# Fitting a minibinder to a STAS domain, swap by swap

The surface this binder covers is mostly helical, a broad patch of leucine, isoleucine, valine and alanine broken up by a few polar and charged side chains. It belongs to our target, a STAS domain-containing protein from Xanthocytophaga. The 92-residue minibinder meets it with its third and fourth helices and the loop between them.

Target sequence: MSKGVDIICNDQAEGVAQLTISGNLTLRNATTVKQALIEAQDKYKYLSVLLSEVNALDVSVIQIIMAAKSSNPAIQWNITLSDDIQTLLVRAGLTL

Starting binder: MKSVLERLEELLEEYGDKASAEQIARIFISILEAAKKEKAPQEEREAIVRLYFSFLREKIEKNGSLKDPEQLEKAFGLGEKVSELIYEILLN

Backbone model:
Amino acid sequence: MSKGVDIICNDQAEGVAQLTISGNLTLRNATTVKQALIEAQDKYKYLSVLLSEVNALDVSVIQIIMAAKSSNPAIQWNITLSDDIQTLLVRAGLTL
Amino acid sequence: MKSVLERLEELLEEYGDKASAEQIARIFISILEAAKKEKAPQEEREAIVRLYFSFLREKIEKNGSLKDPEQLEKAFGLGEKVSELIYEILLN
């Protein structure tokens, strides 16, 4: 019933990593997601962030993603979302 | 009679420049609840949500830093309620 967020950081080379975030990207987990992004962007010169197997996405985590993109445009994002979440974003006029 | 979207636009014209992210979220919660209750047409529902995210993006781009927790924390609690309403109004 309760589902958390899963965050895995894979070092790929010196200064290069992929941060994979999955699960419930919601208010309950927003601080965890925020902290992981801060730590990764501070540690790695070349960071990619993969969102996969996202069960839920709310405005609190959307805000975190928007802030991360604004403050560090060099991060490469790969975002895979379910049809329902994608439809919601399209109707909301959001590109993440 | 004014549509829900027209009422939102009037509220934003009067208060939008001065409102905090929290106050903006409260305005949108009220408007989204009205849009649901009054069964606003799909085009109005989408326009309301687009205005919300436009205001949110503007606030984040002006003062939004990943390491600036004040703006993010003030929006977190209201963000969950806004998210419930957005999902309900756009997907149902």
């Amino acid at each position: 019933m309760s589902k958390g967020v899963d965050i895995i950081c894979n070092d790929q080379a010196e200064g290069v990593a992929q941060l994979t975030i999955s699960g419930n990207l919601t208010l309950r987990n927003a601080t965890t997601v925020k902290q992981a992004l801060i730590e990764a962007q501070d540690k790695y010169k070349y960071l990619s962030v993969l969102l996969s197997e996202v069960n839920a996405l709310d405005v609190s985590v959307i805000q975190i993603i928007m802030a991360a993109k604004s403050s560090n445009p060099a991060i490469q994002w790969n975002i895979t979302l379910s049809d329902d979440i994608q439809t919601l974003l399209v109707r909301a006029g959001l590109t993440l | 009679m004014k549509s829900v979207l027209e009422r939102l636009e009037e509220l934003l014209e009067e208060y939008g420049d001065k409102a905090s992210a929290e106050q903006i979220a409260r305005i949108f919660i009220s408007i989204l609840e009205a849009a649901k209750k009054e069964k606003a047409p799909q085009e109005e529902r989408e326009a309301i949500v687009r205005l919300y995210f436009s205001f949110l993006r503007e606030k984040i781009e002006k003062n939004g830093s990943l390491k600036d927790p004040e703006q993010l924390e003030k929006a977190f609690g209201l963000g969950e309620k806004v998210s419930e309403l957005i999902y309900e109004i756009l997907l149902n």

All structures and binding effects here are computed rather than measured, so they may be mistaken. Each variant makes one swap in the incumbent, the best design so far, and replaces it only by outperforming it.

## 1. Leu90Tyr

Q: What happens when Leu90Tyr puts an aromatic ring on the binder's fourth helix?

A: Predicted binding is about the same, and the starting design stays. Leucine rests against target Arg91 and Ala92, with a hydrogen bond from its backbone to Arg91. Tyrosine loses that bond but also reaches target Leu88, and binder Glu46 forms a salt bridge with Arg91. Meanwhile, binder Phe53 and Ile86 lose touch with target Ile62 and Leu88, respectively, so gains and losses may cancel.

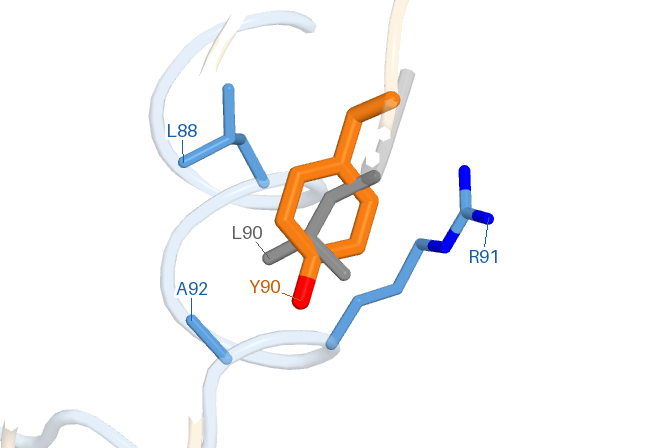
Leu90Tyr, with the old side chain in gray, the new one in orange, and target Leu88, Arg91 and Ala92 in blue. Each close-up shows one of several predicted models, with close polar atoms joined by dashes; the text goes by what most predictions agree on, which may be fewer bonds.

## 2. Phe53Pro

Q: How does the binder's third helix respond to Phe53Pro?

A: The variant is a far poorer predicted binder and is dropped. Phenylalanine nestles among the hydrophobic target residues Val59, Ile62, Ala92 and Leu94. With proline, the binder cannot be placed reliably, so there are no new contacts to read. Proline both removes the ring and tends to disrupt helices, and either could be responsible.

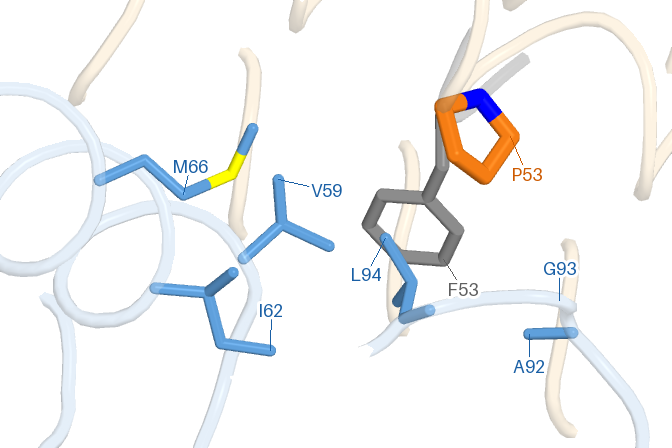
Phe53Pro near target Val59, Ile62, Ala92 and Leu94.

## 3. Gly79Ser

Q: What does Gly79Ser, which adds a small side chain to the fourth helix, do?

A: It is expected to enhance affinity, and this variant becomes the incumbent. Glycine only grazes target Val59, whereas serine sits against target Ser60. The side chain plausibly fills a small gap at a polar spot, and replacing a flexible glycine may also steady the helix.

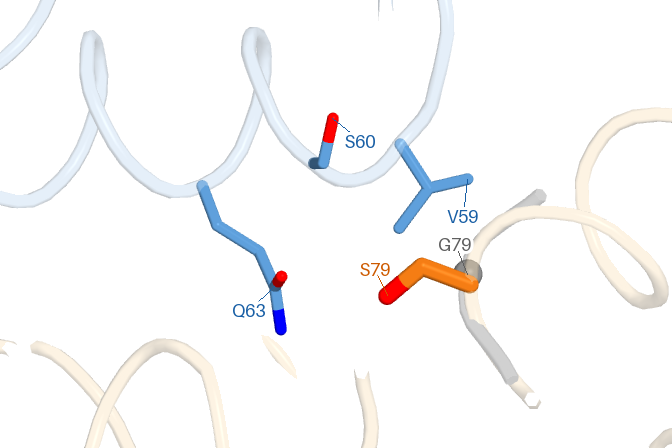
Gly79Ser beside target Val59, Ser60 and Gln63.

## 4. Leu72Tyr

Q: Does Leu72Tyr, early in the fourth helix, make a difference?

A: Hardly any by the score, so the incumbent stands. Leucine brushes target Gln63 and Ala67, and the larger tyrosine makes fuller contact with both. Covering more surface does not automatically make a better design.

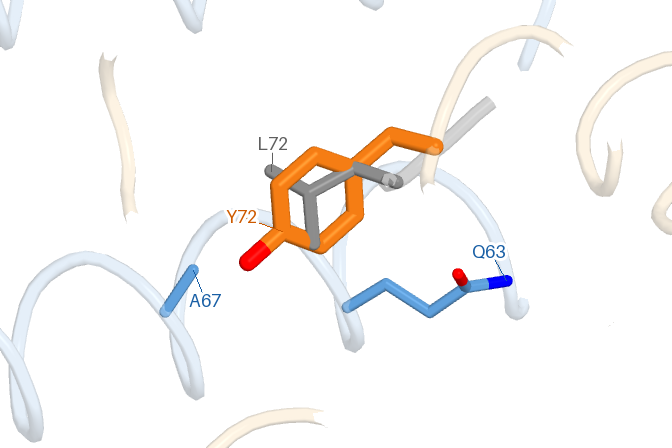
Leu72Tyr with target Gln63 and Ala67.

## 5. Ser79Lys

Q: What if Ser79Lys places a long, positively charged side chain at binder position 79?

A: The variant is predicted to bind about as tightly, and serine is kept. Lysine trades the contact with target Ser60 for a hydrogen bond to target Gln63. Binder Ser83 gains a contact with target Val59, while binder Leu56 loses one with target Met66. This position seems to have more than one useful polar partner.

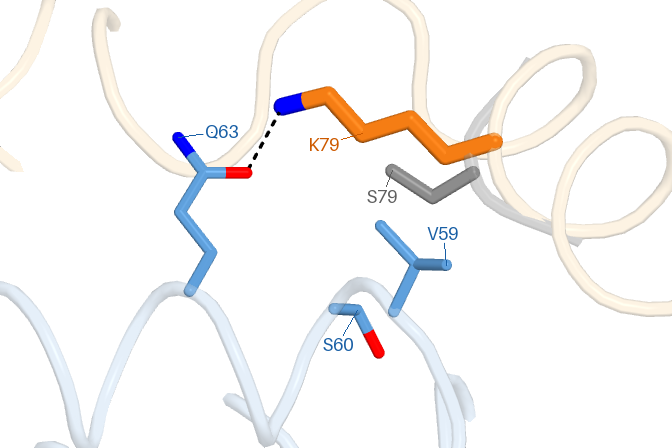
Ser79Lys alongside target Val59, Ser60 and Gln63.

## 6. Leu90Tyr with Ser79 in place

Q: How does Leu90Tyr fare now that the binder carries Ser79?

A: This time it is predicted to bind far more weakly, and leucine stays. Tyrosine again adds target Leu88 to leucine's partners, Arg91 and Ala92, and here it hydrogen-bonds to the Arg91 backbone. As before, binder Glu46 gains its salt bridge and binder Phe53 loses target Ile62. Binder Ser83 also slips off target Asp58. These small differences don't explain so large a drop, but they warn that a neutral swap may not stay neutral in another background.

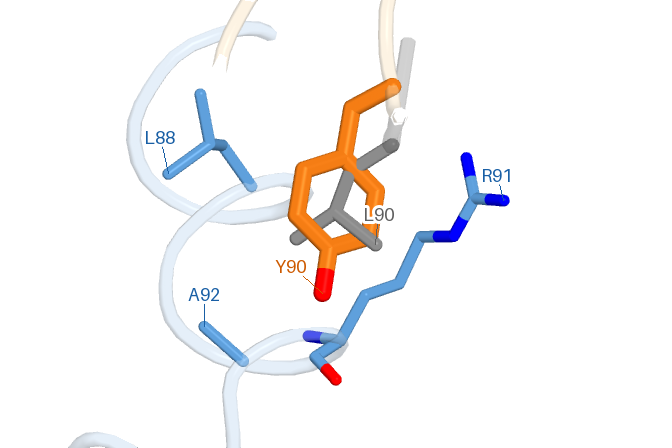
Leu90Tyr next to target Leu88, Arg91 and Ala92.

## 7. Phe76Ile

Q: What comes of Phe76Ile, exchanging a ring for a branched side chain in the fourth helix?

A: The swap is expected to reduce affinity and is not kept. In this incumbent, phenylalanine reaches target Leu27 and Ala30, while isoleucine lies against target Ser60 and Ile64 instead. Binder Ser79 and Leu90 gain contacts, but binder Lys67 and Leu91 lose their hold on target Ile38 and Thr87. The shorter side chain's failure to reach Leu27 may be the cost.

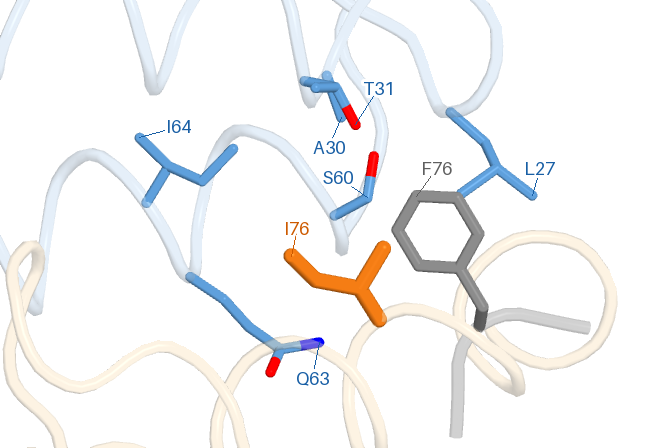
Phe76Ile among target Leu27, Ala30, Ser60 and Ile64.

## 8. Ser83Thr

Q: Ser83Thr adds a methyl group to a residue of the fourth helix. What follows?

A: The result is a better predicted binder and the new incumbent. Serine touches target Asp58 and hydrogen-bonds to the backbone of target Val59. Threonine keeps both interactions and adds a hydrogen bond to Asp58, and binder Ser79 now bonds to Asp58 as well. The branched side chain may hold its hydroxyl in an orientation that suits the aspartate.

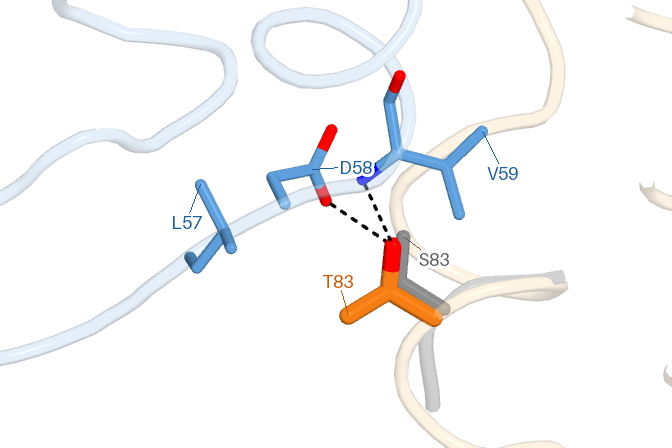
Ser83Thr beside target Leu57, Asp58 and Val59.

## 9. Glu46Asp

Q: What is the effect of Glu46Asp, the same charge on a shorter side chain in the third helix?

A: The variant is inferior by the score, so glutamate remains. Glutamate lies along target Arg91, which aspartate scarcely reaches. Negative charge alone is apparently not enough without the length to bring it near the arginine.

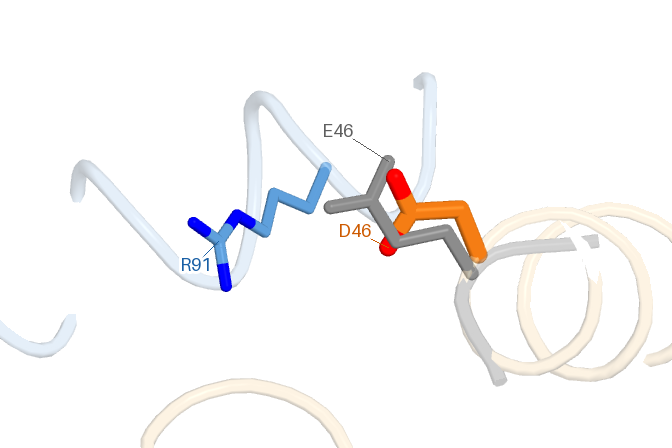
Glu46Asp with target Arg91.

## 10. Phe76Tyr

Q: How does Phe76Tyr, adding a hydroxyl to the binder's ring, compare?

A: Expected affinity is essentially unchanged, and the incumbent holds. Phenylalanine now contacts target Leu27, Ala30, Ser60 and Ile64. Tyrosine keeps all but Ala30, and its hydroxyl finds no hydrogen-bonding partner on the target.

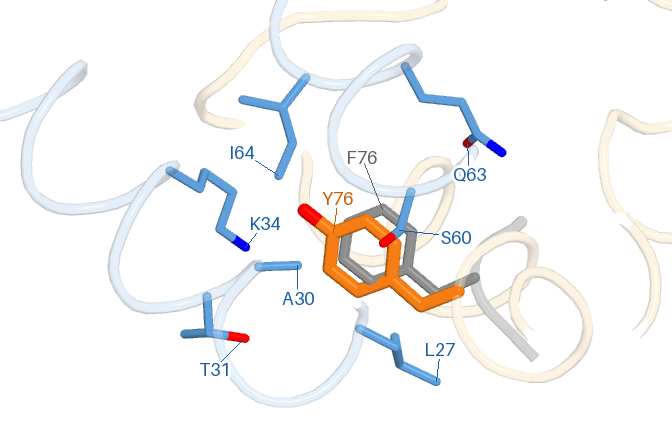
Phe76Tyr near target Leu27, Ala30, Ser60 and Ile64.

## 11. Phe76His

Q: And Phe76His, with its smaller, more polar ring?

A: It comes out about level by the score and is not adopted. Histidine gives up target Ala30 and Ile64 but still meets Leu27 and Ser60. Like tyrosine, and unlike isoleucine, it retains Leu27, which supports the idea that this contact counts.

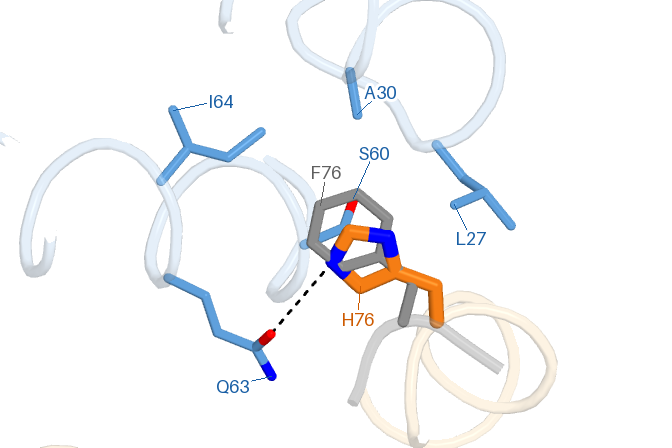
Phe76His with target Leu27, Ala30, Ser60 and Ile64.

## 12. Phe53Ala

Q: What happens with Phe53Ala, which puts a small, helix-friendly residue in the third helix?

A: Predicted binding is much weaker, and phenylalanine stays. Alanine touches target Gly93 and Leu94 but loses Val59, Ile62 and Ala92. Binder Arg50 and Arg57 also lose contact with target Ala92 and Met66, and a new salt bridge from binder Glu46 to target Arg91 doesn't compensate. Since alanine suits helices, the missing hydrophobic bulk is the likely problem, and probably part of proline's too.

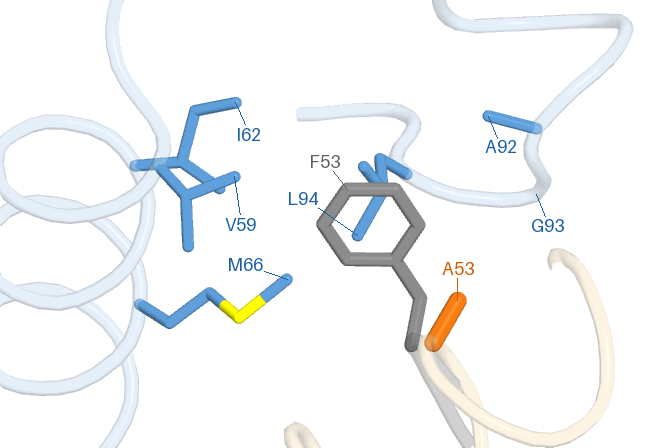
Phe53Ala among target Val59, Ile62, Ala92, Gly93 and Leu94.

## 13. Phe76Lys

Q: Where does Phe76Lys, a flexible charged chain in place of the ring, leave the binder?

A: It is a comparable predicted binder, so the incumbent is unchanged. Of phenylalanine's target partners, lysine keeps only Leu27, and it adds a hydrogen bond to target Thr31. Binder Leu72 loses contact with target Ala67. A ring seems optional here, perhaps because lysine's long hydrocarbon stem can still reach Leu27.

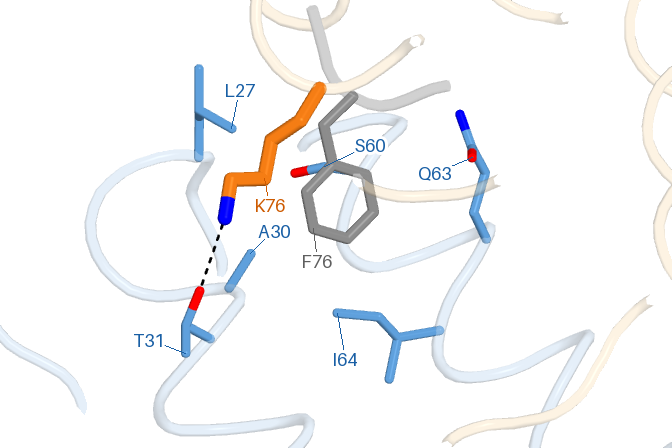
Phe76Lys beside target Leu27, Ala30, Thr31, Ser60 and Ile64.

## 14. Ile60His

Q: What does Ile60His, a polar ring late in the third helix, bring?

A: There is little change in expected affinity, and isoleucine is retained. Both residues lie against target Gln63, Met66 and Ala67. Histidine adds a hydrogen bond to Gln63 and, through its backbone, another to target Ser70, while binder Leu66 trades target Lys34 for Ile64. The new bonds may only repay the cost of taking polar groups out of water.

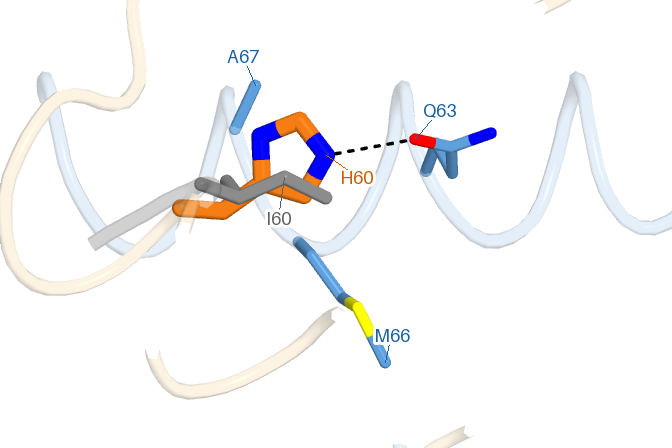
Ile60His alongside target Gln63, Met66 and Ala67.

## 15. Glu46Leu

Q: How does Glu46Leu, making binder position 46 hydrophobic, turn out?

A: It is expected to reduce affinity sharply and is discarded. Leucine touches target Arg91 just as glutamate does. However, binder Arg50 loses its hydrogen bond to the backbone of target Val90, and binder Leu66 and Leu91 lose target Lys34 and Thr87. Taken with the aspartate variant, this suggests that position 46 needs both reach and a charge that complements the arginine.

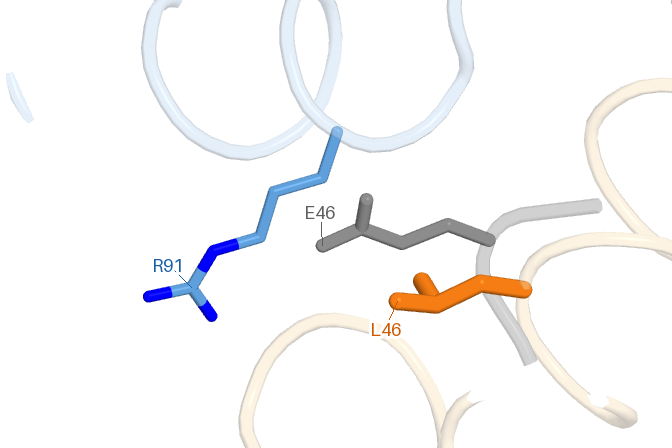
Glu46Leu next to target Arg91.

## 16. Ala75Gly

Q: Does Ala75Gly, removing a methyl group from the fourth helix, matter?

A: The two designs are roughly tied by the score, and alanine stays. It only skims target Gln63, and glycine makes no consistent contact with the target, so there seems to be little to lose at the interface.

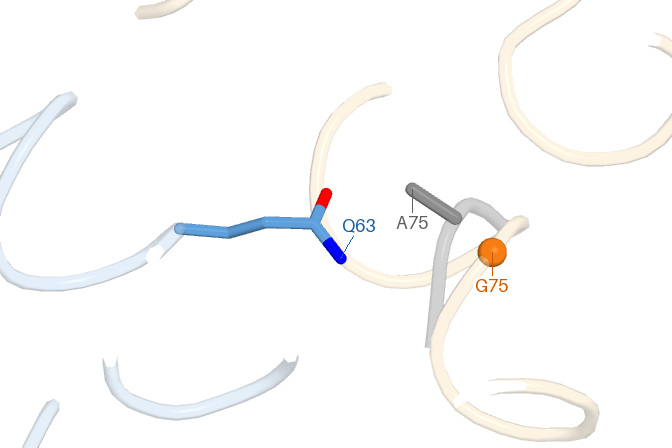
Ala75Gly near target Gln63.

## The final design

The best design is variant 8, which carries Gly79Ser and Ser83Thr. It is a far better predicted binder than the starting design, and its interface is modelled with confidence.

Final binder: MKSVLERLEELLEEYGDKASAEQIARIFISILEAAKKEKAPQEEREAIVRLYFSFLREKIEKNGSLKDPEQLEKAFGLSEKVTELIYEILLN

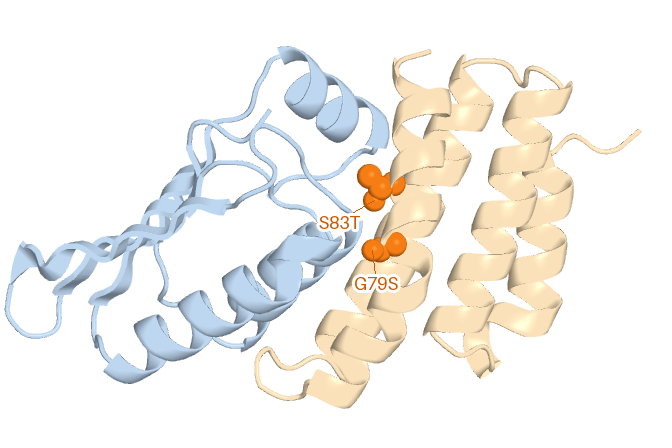
The whole final complex, with the target in pale blue, the binder in pale orange, and binder Ser79 and Thr83 as orange spheres.

## What this target wants

The predictions favor a large hydrophobic side chain at binder position 53, where phenylalanine covers target Val59, Ile62, Ala92 and Leu94. Near target Asp58 and Ser60, they favor hydrogen-bonding side chains: threonine at binder position 83 and serine at 79, although lysine does about as well at 79 in the one background tried. Opposite target Arg91, they prefer the length and negative charge of binder Glu46.

Binder position 76 is more forgiving, accepting phenylalanine, tyrosine, histidine or lysine, all of which reach target Leu27. In the binder's loop, Leu66 sits against target Leu37 and Ile38, and Lys67 forms a salt bridge with target Asp42, but no variant tests their importance.

The predictions argue against proline or alanine at binder position 53, aspartate or leucine at 46, isoleucine at 76, and tyrosine at 90 once Ser79 is present. Extra contacts from positions 60 and 72 bring no clear benefit. The favored route is to preserve the hydrophobic center and refine the small polar side chains beside it.